# Tuning an antibody against a DksA C4-type domain protein

A tyrosine on a β-strand lies at the heart of this site, with aliphatic residues around it and charged loops and helices beyond. It belongs to the target, a DksA C4-type domain-containing protein from the Bacillus cereus group.

Target sequence: MEDIIAINHRLLMLETAVQQMANEKEIMKGRINYLSETVDVLMRNVNDLEQKVSSKVDIGDVPATNEQICKHEWTNIRIPGDDGIYVACPKCQSVDVEETRRLSRELRAQKEEEQNG

Starting antibody Fv: VH: QVQLVQSGAEVKKPGSSVKVSCKASGGNIPLILLSWVRQAPGQGLEWMGWILPLLETTNYAQKFQGRVIITADESSNTAYMELNSLKSEDTAVYYCAKMVQEIDADTLEVDYSALRIWGQGTMVTVSS VL: DIVLTQTPLSLPVSLGDQASISCRSSQSLSDSDGNNYLHWYLQKPGQSPKLLIYKVSNRASGVPDRFSGSGSGTDFTLKISRVEAEDLGVYFCSQLDSSLRITFGAGTKLELK

Modelled complex:
């Protein structure tokens, strides 16, 4: 008789604990959903700001007005995995075509001379 | 705003050659690393090679080495891809595409990445 | 040459589903600076390929933010958070190696169930 009462009391305590865990699970699920949505919004905002702040210009896409107003700093710009060099301004991406062509041909002639010599 | 406009469709016999043109509009071909990519009907994309005209440099995929010739003409602002000894397996749409080319001011190197601008494609059919 | 393996080759979806496409390379794409030159393209029927994502996670201009890319080394993923009808087509991953040579994955066709 007393053992049955103790068992029933323990079952009630377990049922209460299980219900409390279920409630906590629903709260955590809501927090996860909120955080997930917040992360999505923040990632969108970061991507938008990065697009607005980007100043890099592709070679050959430089507008004529930017080219005209830049005080060019002509610099040797390397090609990855190759001996090739552009003579270009890293500020506006303008390329000195004549100097690049001259330098490219000079470097090719030196390379051919080394292979033959 | 660079645009790439390609020549029209061609029908060729086996053993012949084809030369596809790619004209740049709003850009300067000598400065462009221009790739050629083909796609057989219902198949994936296959890189053939590229040209960097100002540096007089080409790079060809091993599969096409000896059969493909990529050239550029500065005066017409046009690049060309010539594929020789055509076979029926060469039936495909041929694309030209411009690679992203950004100067990294810190490393003083060109940062090449993806093919950003694509031509409309040229269908080449090789049949008897 | 570096081989890119895409999975799945066909991905049937309902509009509004999330979609995930895998690209695995035969060797690490990480360069000495930690950059990975892995890109994603979409080709809609009858159209030229269009750049979506370059260098793993950077969206090309005009690409909606429902597209995102992730990964490093040999394992890369393209995710679409809510598929729209305009997203249907074939997705290709691509890599650029240190010699500026290009290879493509076989493609993943995103299509309606």

HC and LC denote the binder's heavy and light chains, each numbered sequentially rather than by an antibody scheme. Every structure and binding change here was computed, not observed. Each round mutated the parent, the best design so far.

At the start, HC CDR-H2 covered target Y86 and a nearby helix, while CDR-H3 made backbone hydrogen bonds with target I59 and R78.

## 1. HC Q101Y

Swapping in HC Q101Y left a weaker predicted binder. In CDR-H3, the glutamine had rested against target I59 and hydrogen-bonded through its backbone to D58 and I59. The tyrosine variant could not be placed reliably, perhaps because the ring crowded that close approach. The parent stayed.

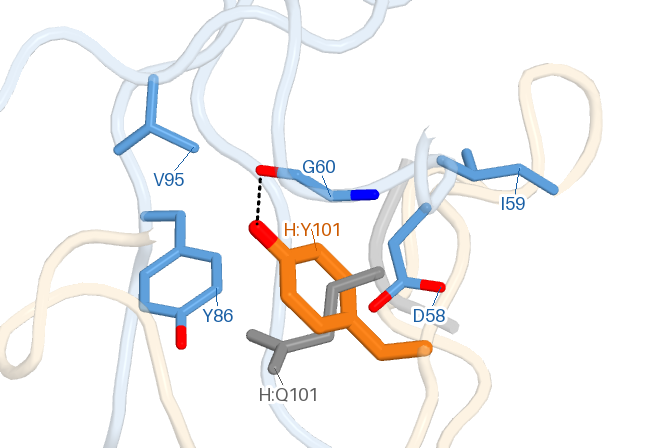
HC Q101Y near target D58, I59 and Y86, with the old side chain gray, the new one orange and target residues blue. These views use one predicted model apiece and draw its polar contacts as dashes; the text counts only contacts that most of the models share.

## 2. HC V100N and LC S98K

With HC V100N and LC S98K, the modelled complex became more stable. Before and after, HC 100 in CDR-H3 only grazed target D58, and LC 98 in CDR-L3 only grazed target P80 and G81. HC L52 lost its packing on target Y86. These contacts did not explain the gain, but both mutations were carried forward.

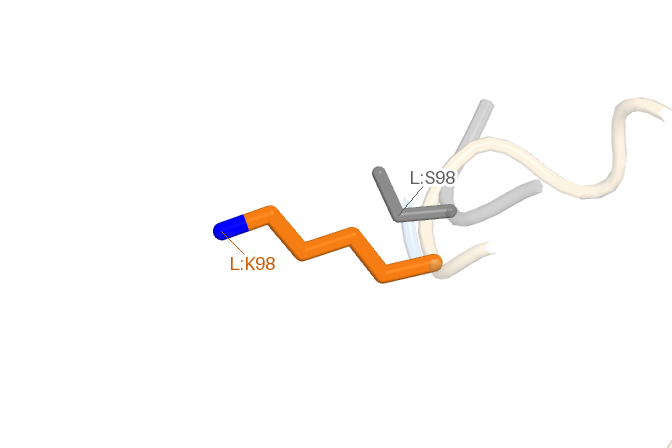
LC S98K, with no target residue close enough to draw.

## 3. HC L108Y and E109D

The predicted outcome of HC L108Y and E109D was a loss, so the parent was retained. In CDR-H3, tyrosine kept leucine's packing on target T75 and I77 and its backbone pairing with R78. Aspartate still touched target R78 but lacked glutamate's salt bridge. Its shorter reach was a plausible cause, though neither mutation was tested alone.

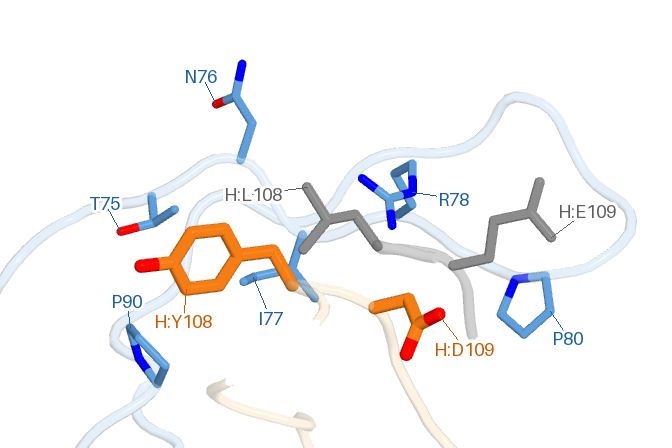
HC L108Y and E109D beside target T75, I77 and R78.

## 4. HC I103V and Y112H

Think of HC I103V and Y112H as a large downgrade to predicted binding. In CDR-H3, I103 had nestled among target I59, I77, P90 and Q93, while Y112 covered target I79 and P80. The variant had no trustworthy pose and was dropped. Both replacements were smaller, so lost hydrophobic packing at either position may have been responsible.

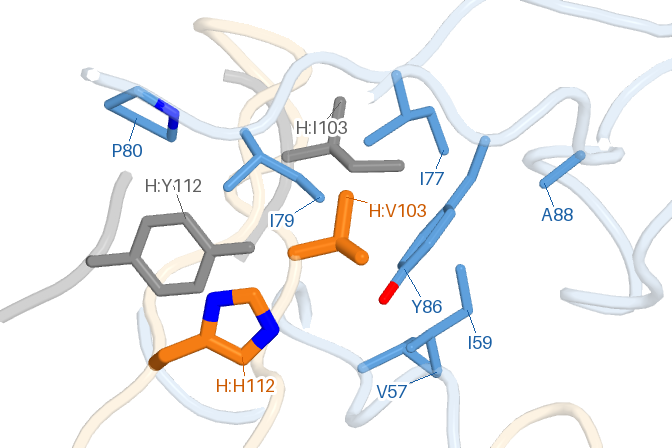
HC I103V and Y112H with target I59, I77, I79 and P80.

## 5. HC G26N

HC G26N was roughly neutral for predicted binding and was not kept. Glycine and asparagine made the same backbone hydrogen bond from CDR-H1 to target V62, a contact that needs no particular side chain.

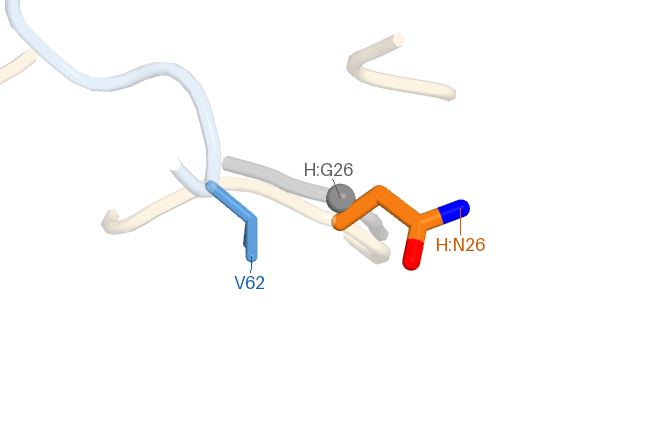
HC G26N next to target V62.

## 6. HC N100R

Swapping in HC N100R left about as good a predicted binder. Like asparagine, arginine only brushed target D58, forming no salt bridge despite their opposite charges. Nearby HC K98 gained a hydrogen bond to the target I59 backbone and a salt bridge with D61, without evident benefit. N100 stayed.

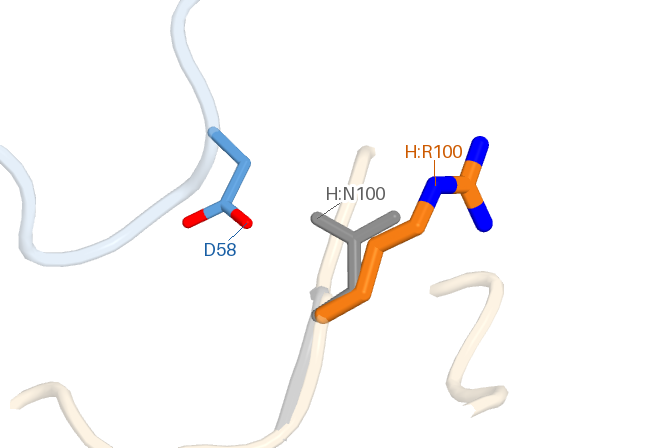
HC N100R near target D58, with the old binder laid onto the new pose.

## 7. HC L54W

With HC L54W, the complex was predicted to be far less stable. This CDR-H2 leucine had fitted between target Y86 and helix residues V97, T100 and R101. Tryptophan yielded no dependable pose, suggesting that its rigid double ring did not suit a space that leucine filled well. Leucine was retained.

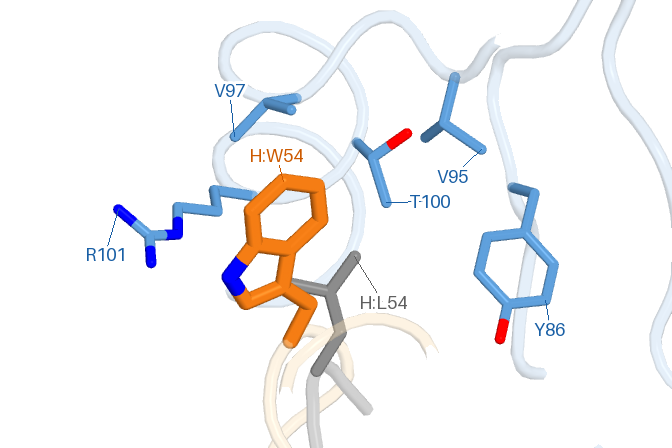
HC L54W among target Y86, V97, T100 and R101.

## 8. HC T57H

The computed outcome of HC T57H was an improvement. Threonine in CDR-H2 had scarcely reached target D82, whereas histidine packed against it and formed a hydrogen bond. A longer side chain able to donate to a carboxylate probably suited this acidic loop. Packing on target I79 shifted from HC L55 and V110 to L52, and HC Y112 left target P80. This variant became the parent.

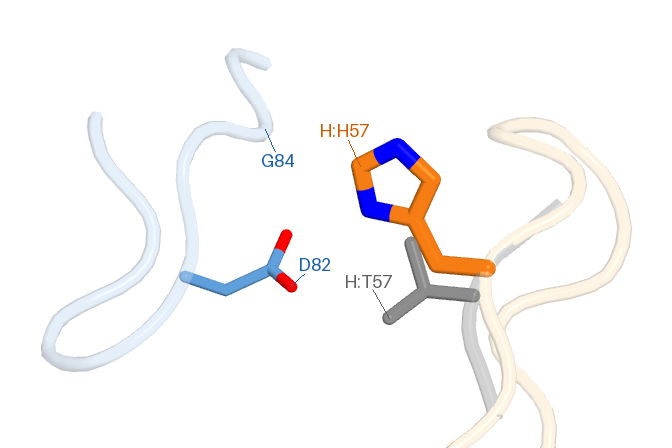
HC T57H beside target D82 and G84.

## 9. LC K98S

Think of LC K98S as a neutral mutation for predicted binding. Serine, like lysine, hardly met target P80 and G81, although HC H57 gained packing on target D83. This reversal hinted that HC V100N had supplied the gain in round 2, though the background had since changed. The parent kept its lysine.

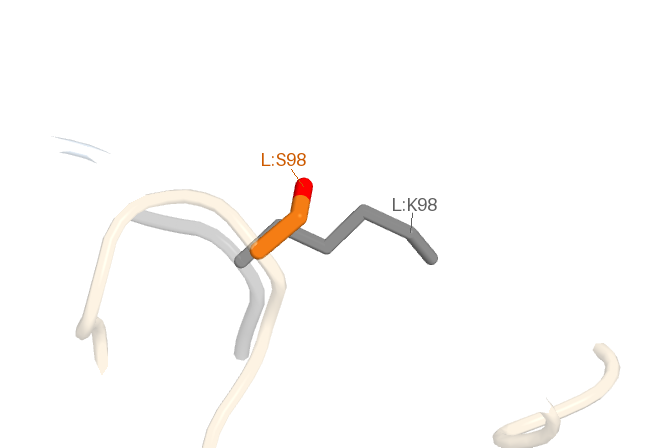
LC K98S, with no target residue near enough to show.

## 10. HC L31I

HC L31I was about neutral for modelled binding and was set aside. The CDR-H1 side chain stayed on target V95 and traded G60 for I59, while HC N28 lost a backbone hydrogen bond with target G60. Either aliphatic shape apparently served here.

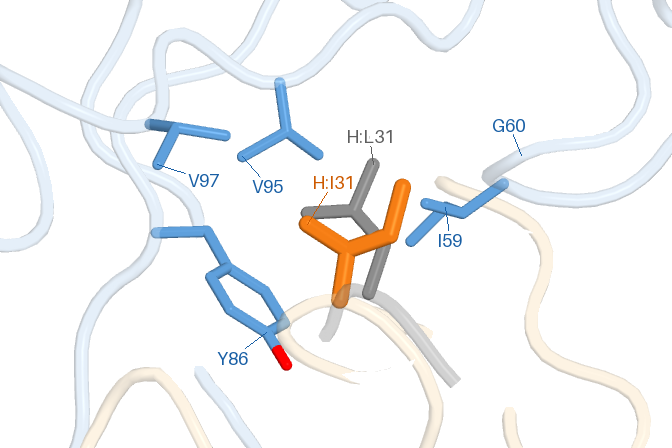
HC L31I near target I59, G60 and V95.

## 11. HC L54P and E102Q

Swapping in HC L54P and E102Q weakened predicted binding, and neither was kept. Proline held target Y86 and T100 but lost leucine's reach to V97 and R101. In CDR-H3, glutamine exchanged a salt bridge with target K56 for packing and a hydrogen bond at the S55 backbone. Either loss could have mattered, and new salt bridges from HC E56 and K98 evidently did not compensate.

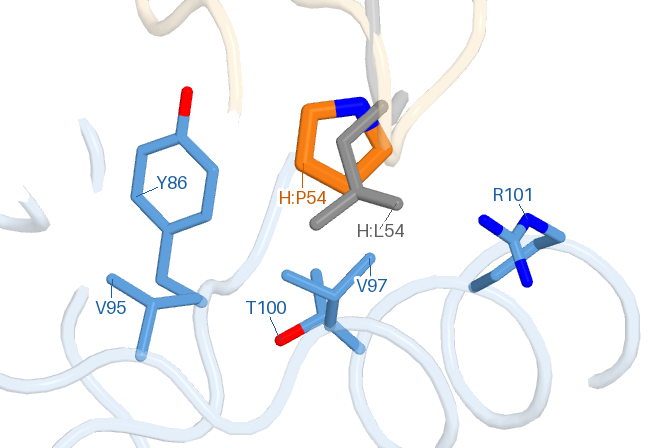
HC L54P with target Y86, V97, T100 and R101.

## 12. HC Q101G

Once the binder acquired HC Q101G, the predicted complex was more stable. Glycine gave up glutamine's side-chain packing and hydrogen bond to target I59 but preserved the backbone bonds to D58 and I59. HC H57 gained packing on target D83, and HC N28 lost its bond with target G60. Together with round 1, this suggested a tight spot where the backbone mattered more than the side chain. G101 was carried forward.

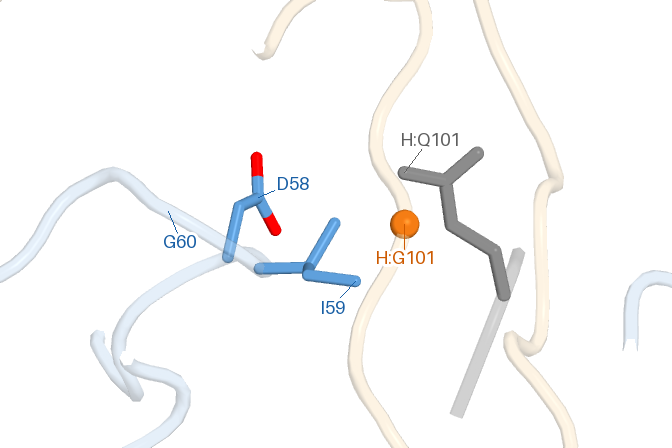
HC Q101G against target D58, I59 and G60.

## 13. HC-neighboring loop: LC L100M

The predicted outcome of LC L100M was essentially no change. Leucine in CDR-L3 had skimmed target I79 through D82. Methionine settled on target P80, and HC E102 gained packing on target V57, but these additions apparently counted for little. The parent stayed.

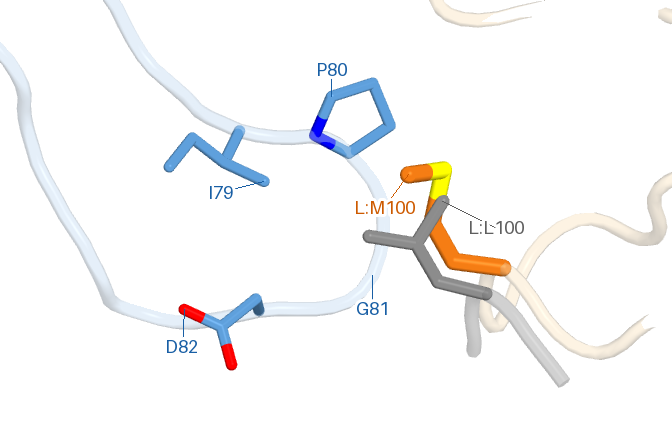
LC L100M beside target I79, P80, G81 and D82.

## 14. HC E56L and G101L

Think of HC E56L and G101L as a major downgrade to computed binding. L56 in CDR-H2 lost glutamate's salt bridge with target R108 and found no steady partner. L101 packed on target I59 and Y86 but lost the backbone bond to D58, and HC K98 also lost its salt bridge to that residue. Removed charge and added crowding may both have contributed. Neither mutation was kept.

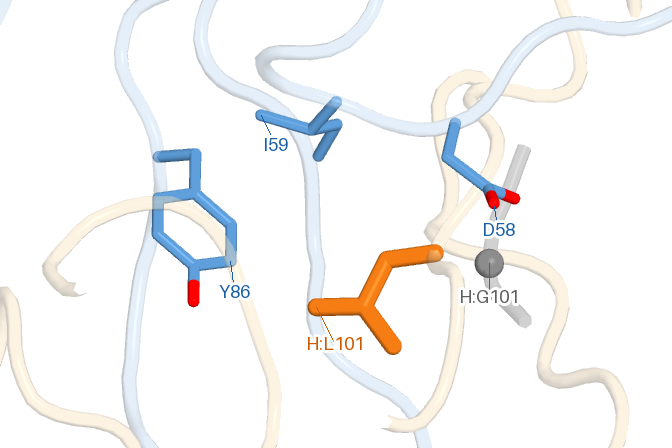
HC G101L among target D58, I59 and Y86.

## 15. HC V110F

HC V110F was unfavorable for predicted binding, so valine stayed. In CDR-H3, phenylalanine kept valine's packing on target I59 and Y86 and its backbone pairing with R78, and also reached I77. However, HC R116 lost its salt bridge with target D58, and HC H57 left target D83. The larger ring may have pushed the surrounding interface out of place.

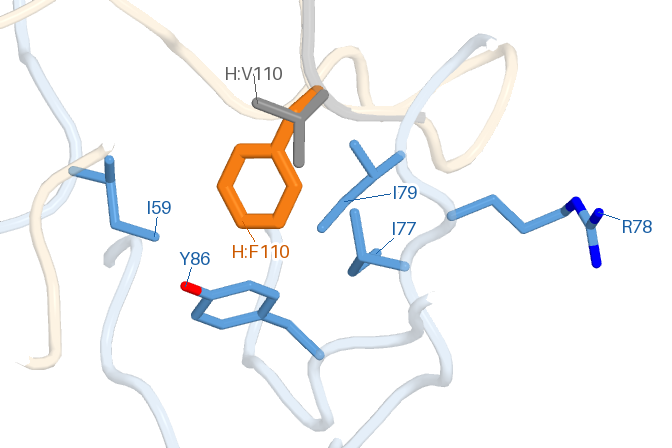
HC V110F among target I59, I77, R78 and Y86.

## 16. HC L54Y and V110W

Swapping in HC L54Y and V110W produced a weaker predicted binder, and the parent stood. Y54 retained target V97 and R101 but lost Y86 and T100. W110 kept only the backbone pairing with target R78. The pose shifted, bringing HC I32 and P53 to target Y86 and breaking the HC E56 and K98 salt bridges. Excess bulk at either position was a likely cause.

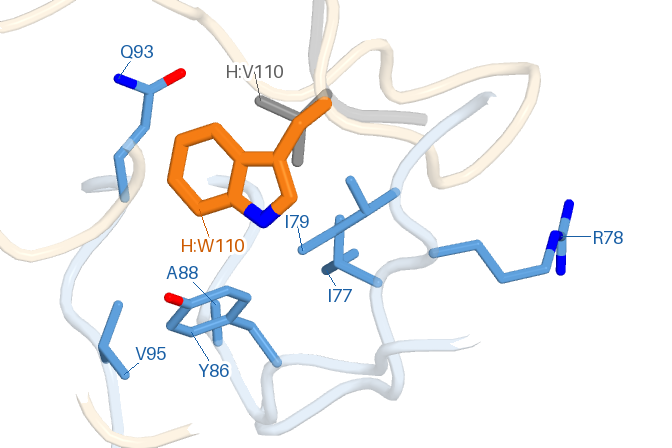
HC V110W near target I77, R78 and Y86, with the old binder laid onto the new pose.

## The resulting design

The best design came from round 12 and carried HC T57H, V100N and Q101G with LC S98K. It was predicted to bind far better than the start, with moderate confidence in the modelled interface.

Final sequence: VH: QVQLVQSGAEVKKPGSSVKVSCKASGGNIPLILLSWVRQAPGQGLEWMGWILPLLEHTNYAQKFQGRVIITADESSNTAYMELNSLKSEDTAVYYCAKMNGEIDADTLEVDYSALRIWGQGTMVTVSS VL: DIVLTQTPLSLPVSLGDQASISCRSSQSLSDSDGNNYLHWYLQKPGQSPKLLIYKVSNRASGVPDRFSGSGSGTDFTLKISRVEAEDLGVYFCSQLDKSLRITFGAGTKLELK

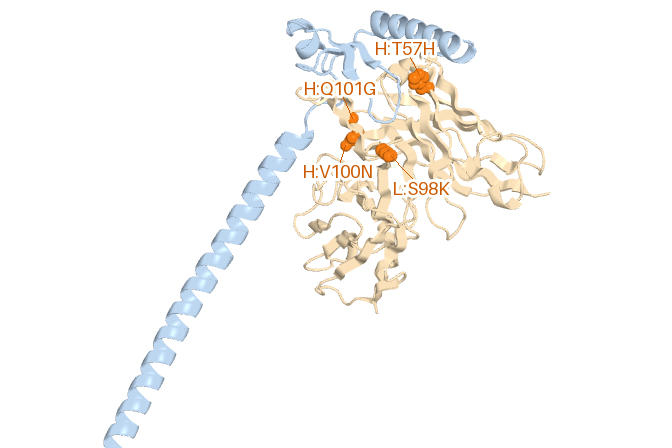
The whole final complex, with the target pale blue, the binder pale orange and side chains that differ from the start as orange spheres.

## What this target wants

The predictions favored medium-sized aliphatic side chains around target Y86 and I59: leucine at HC 54, valine at HC 110, and leucine or isoleucine at HC 31. HC I103 and Y112 also appeared worth keeping, although they were only changed together.

They favored glycine at HC 101, where the backbone met target D58 and I59, and histidine at HC 57 as a hydrogen-bond partner for target D82. Backbone pairing from HC 108 and 110 held target R78. Asparagine or arginine served at HC 100, for reasons the contacts left unclear.

Complementary charges completed the modelled interface: HC E56 with target R108, HC E109 with target R78, and HC K98 and R116 with target D58. Variants that lost these pairs fared worse, though always alongside other changes.

Above all, the predictions argued against aromatic bulk at HC 54, 101 and 110, even where it added contact. The substitutions tried at HC 26 and LC 100, and the reversal at LC 98, made little predicted difference.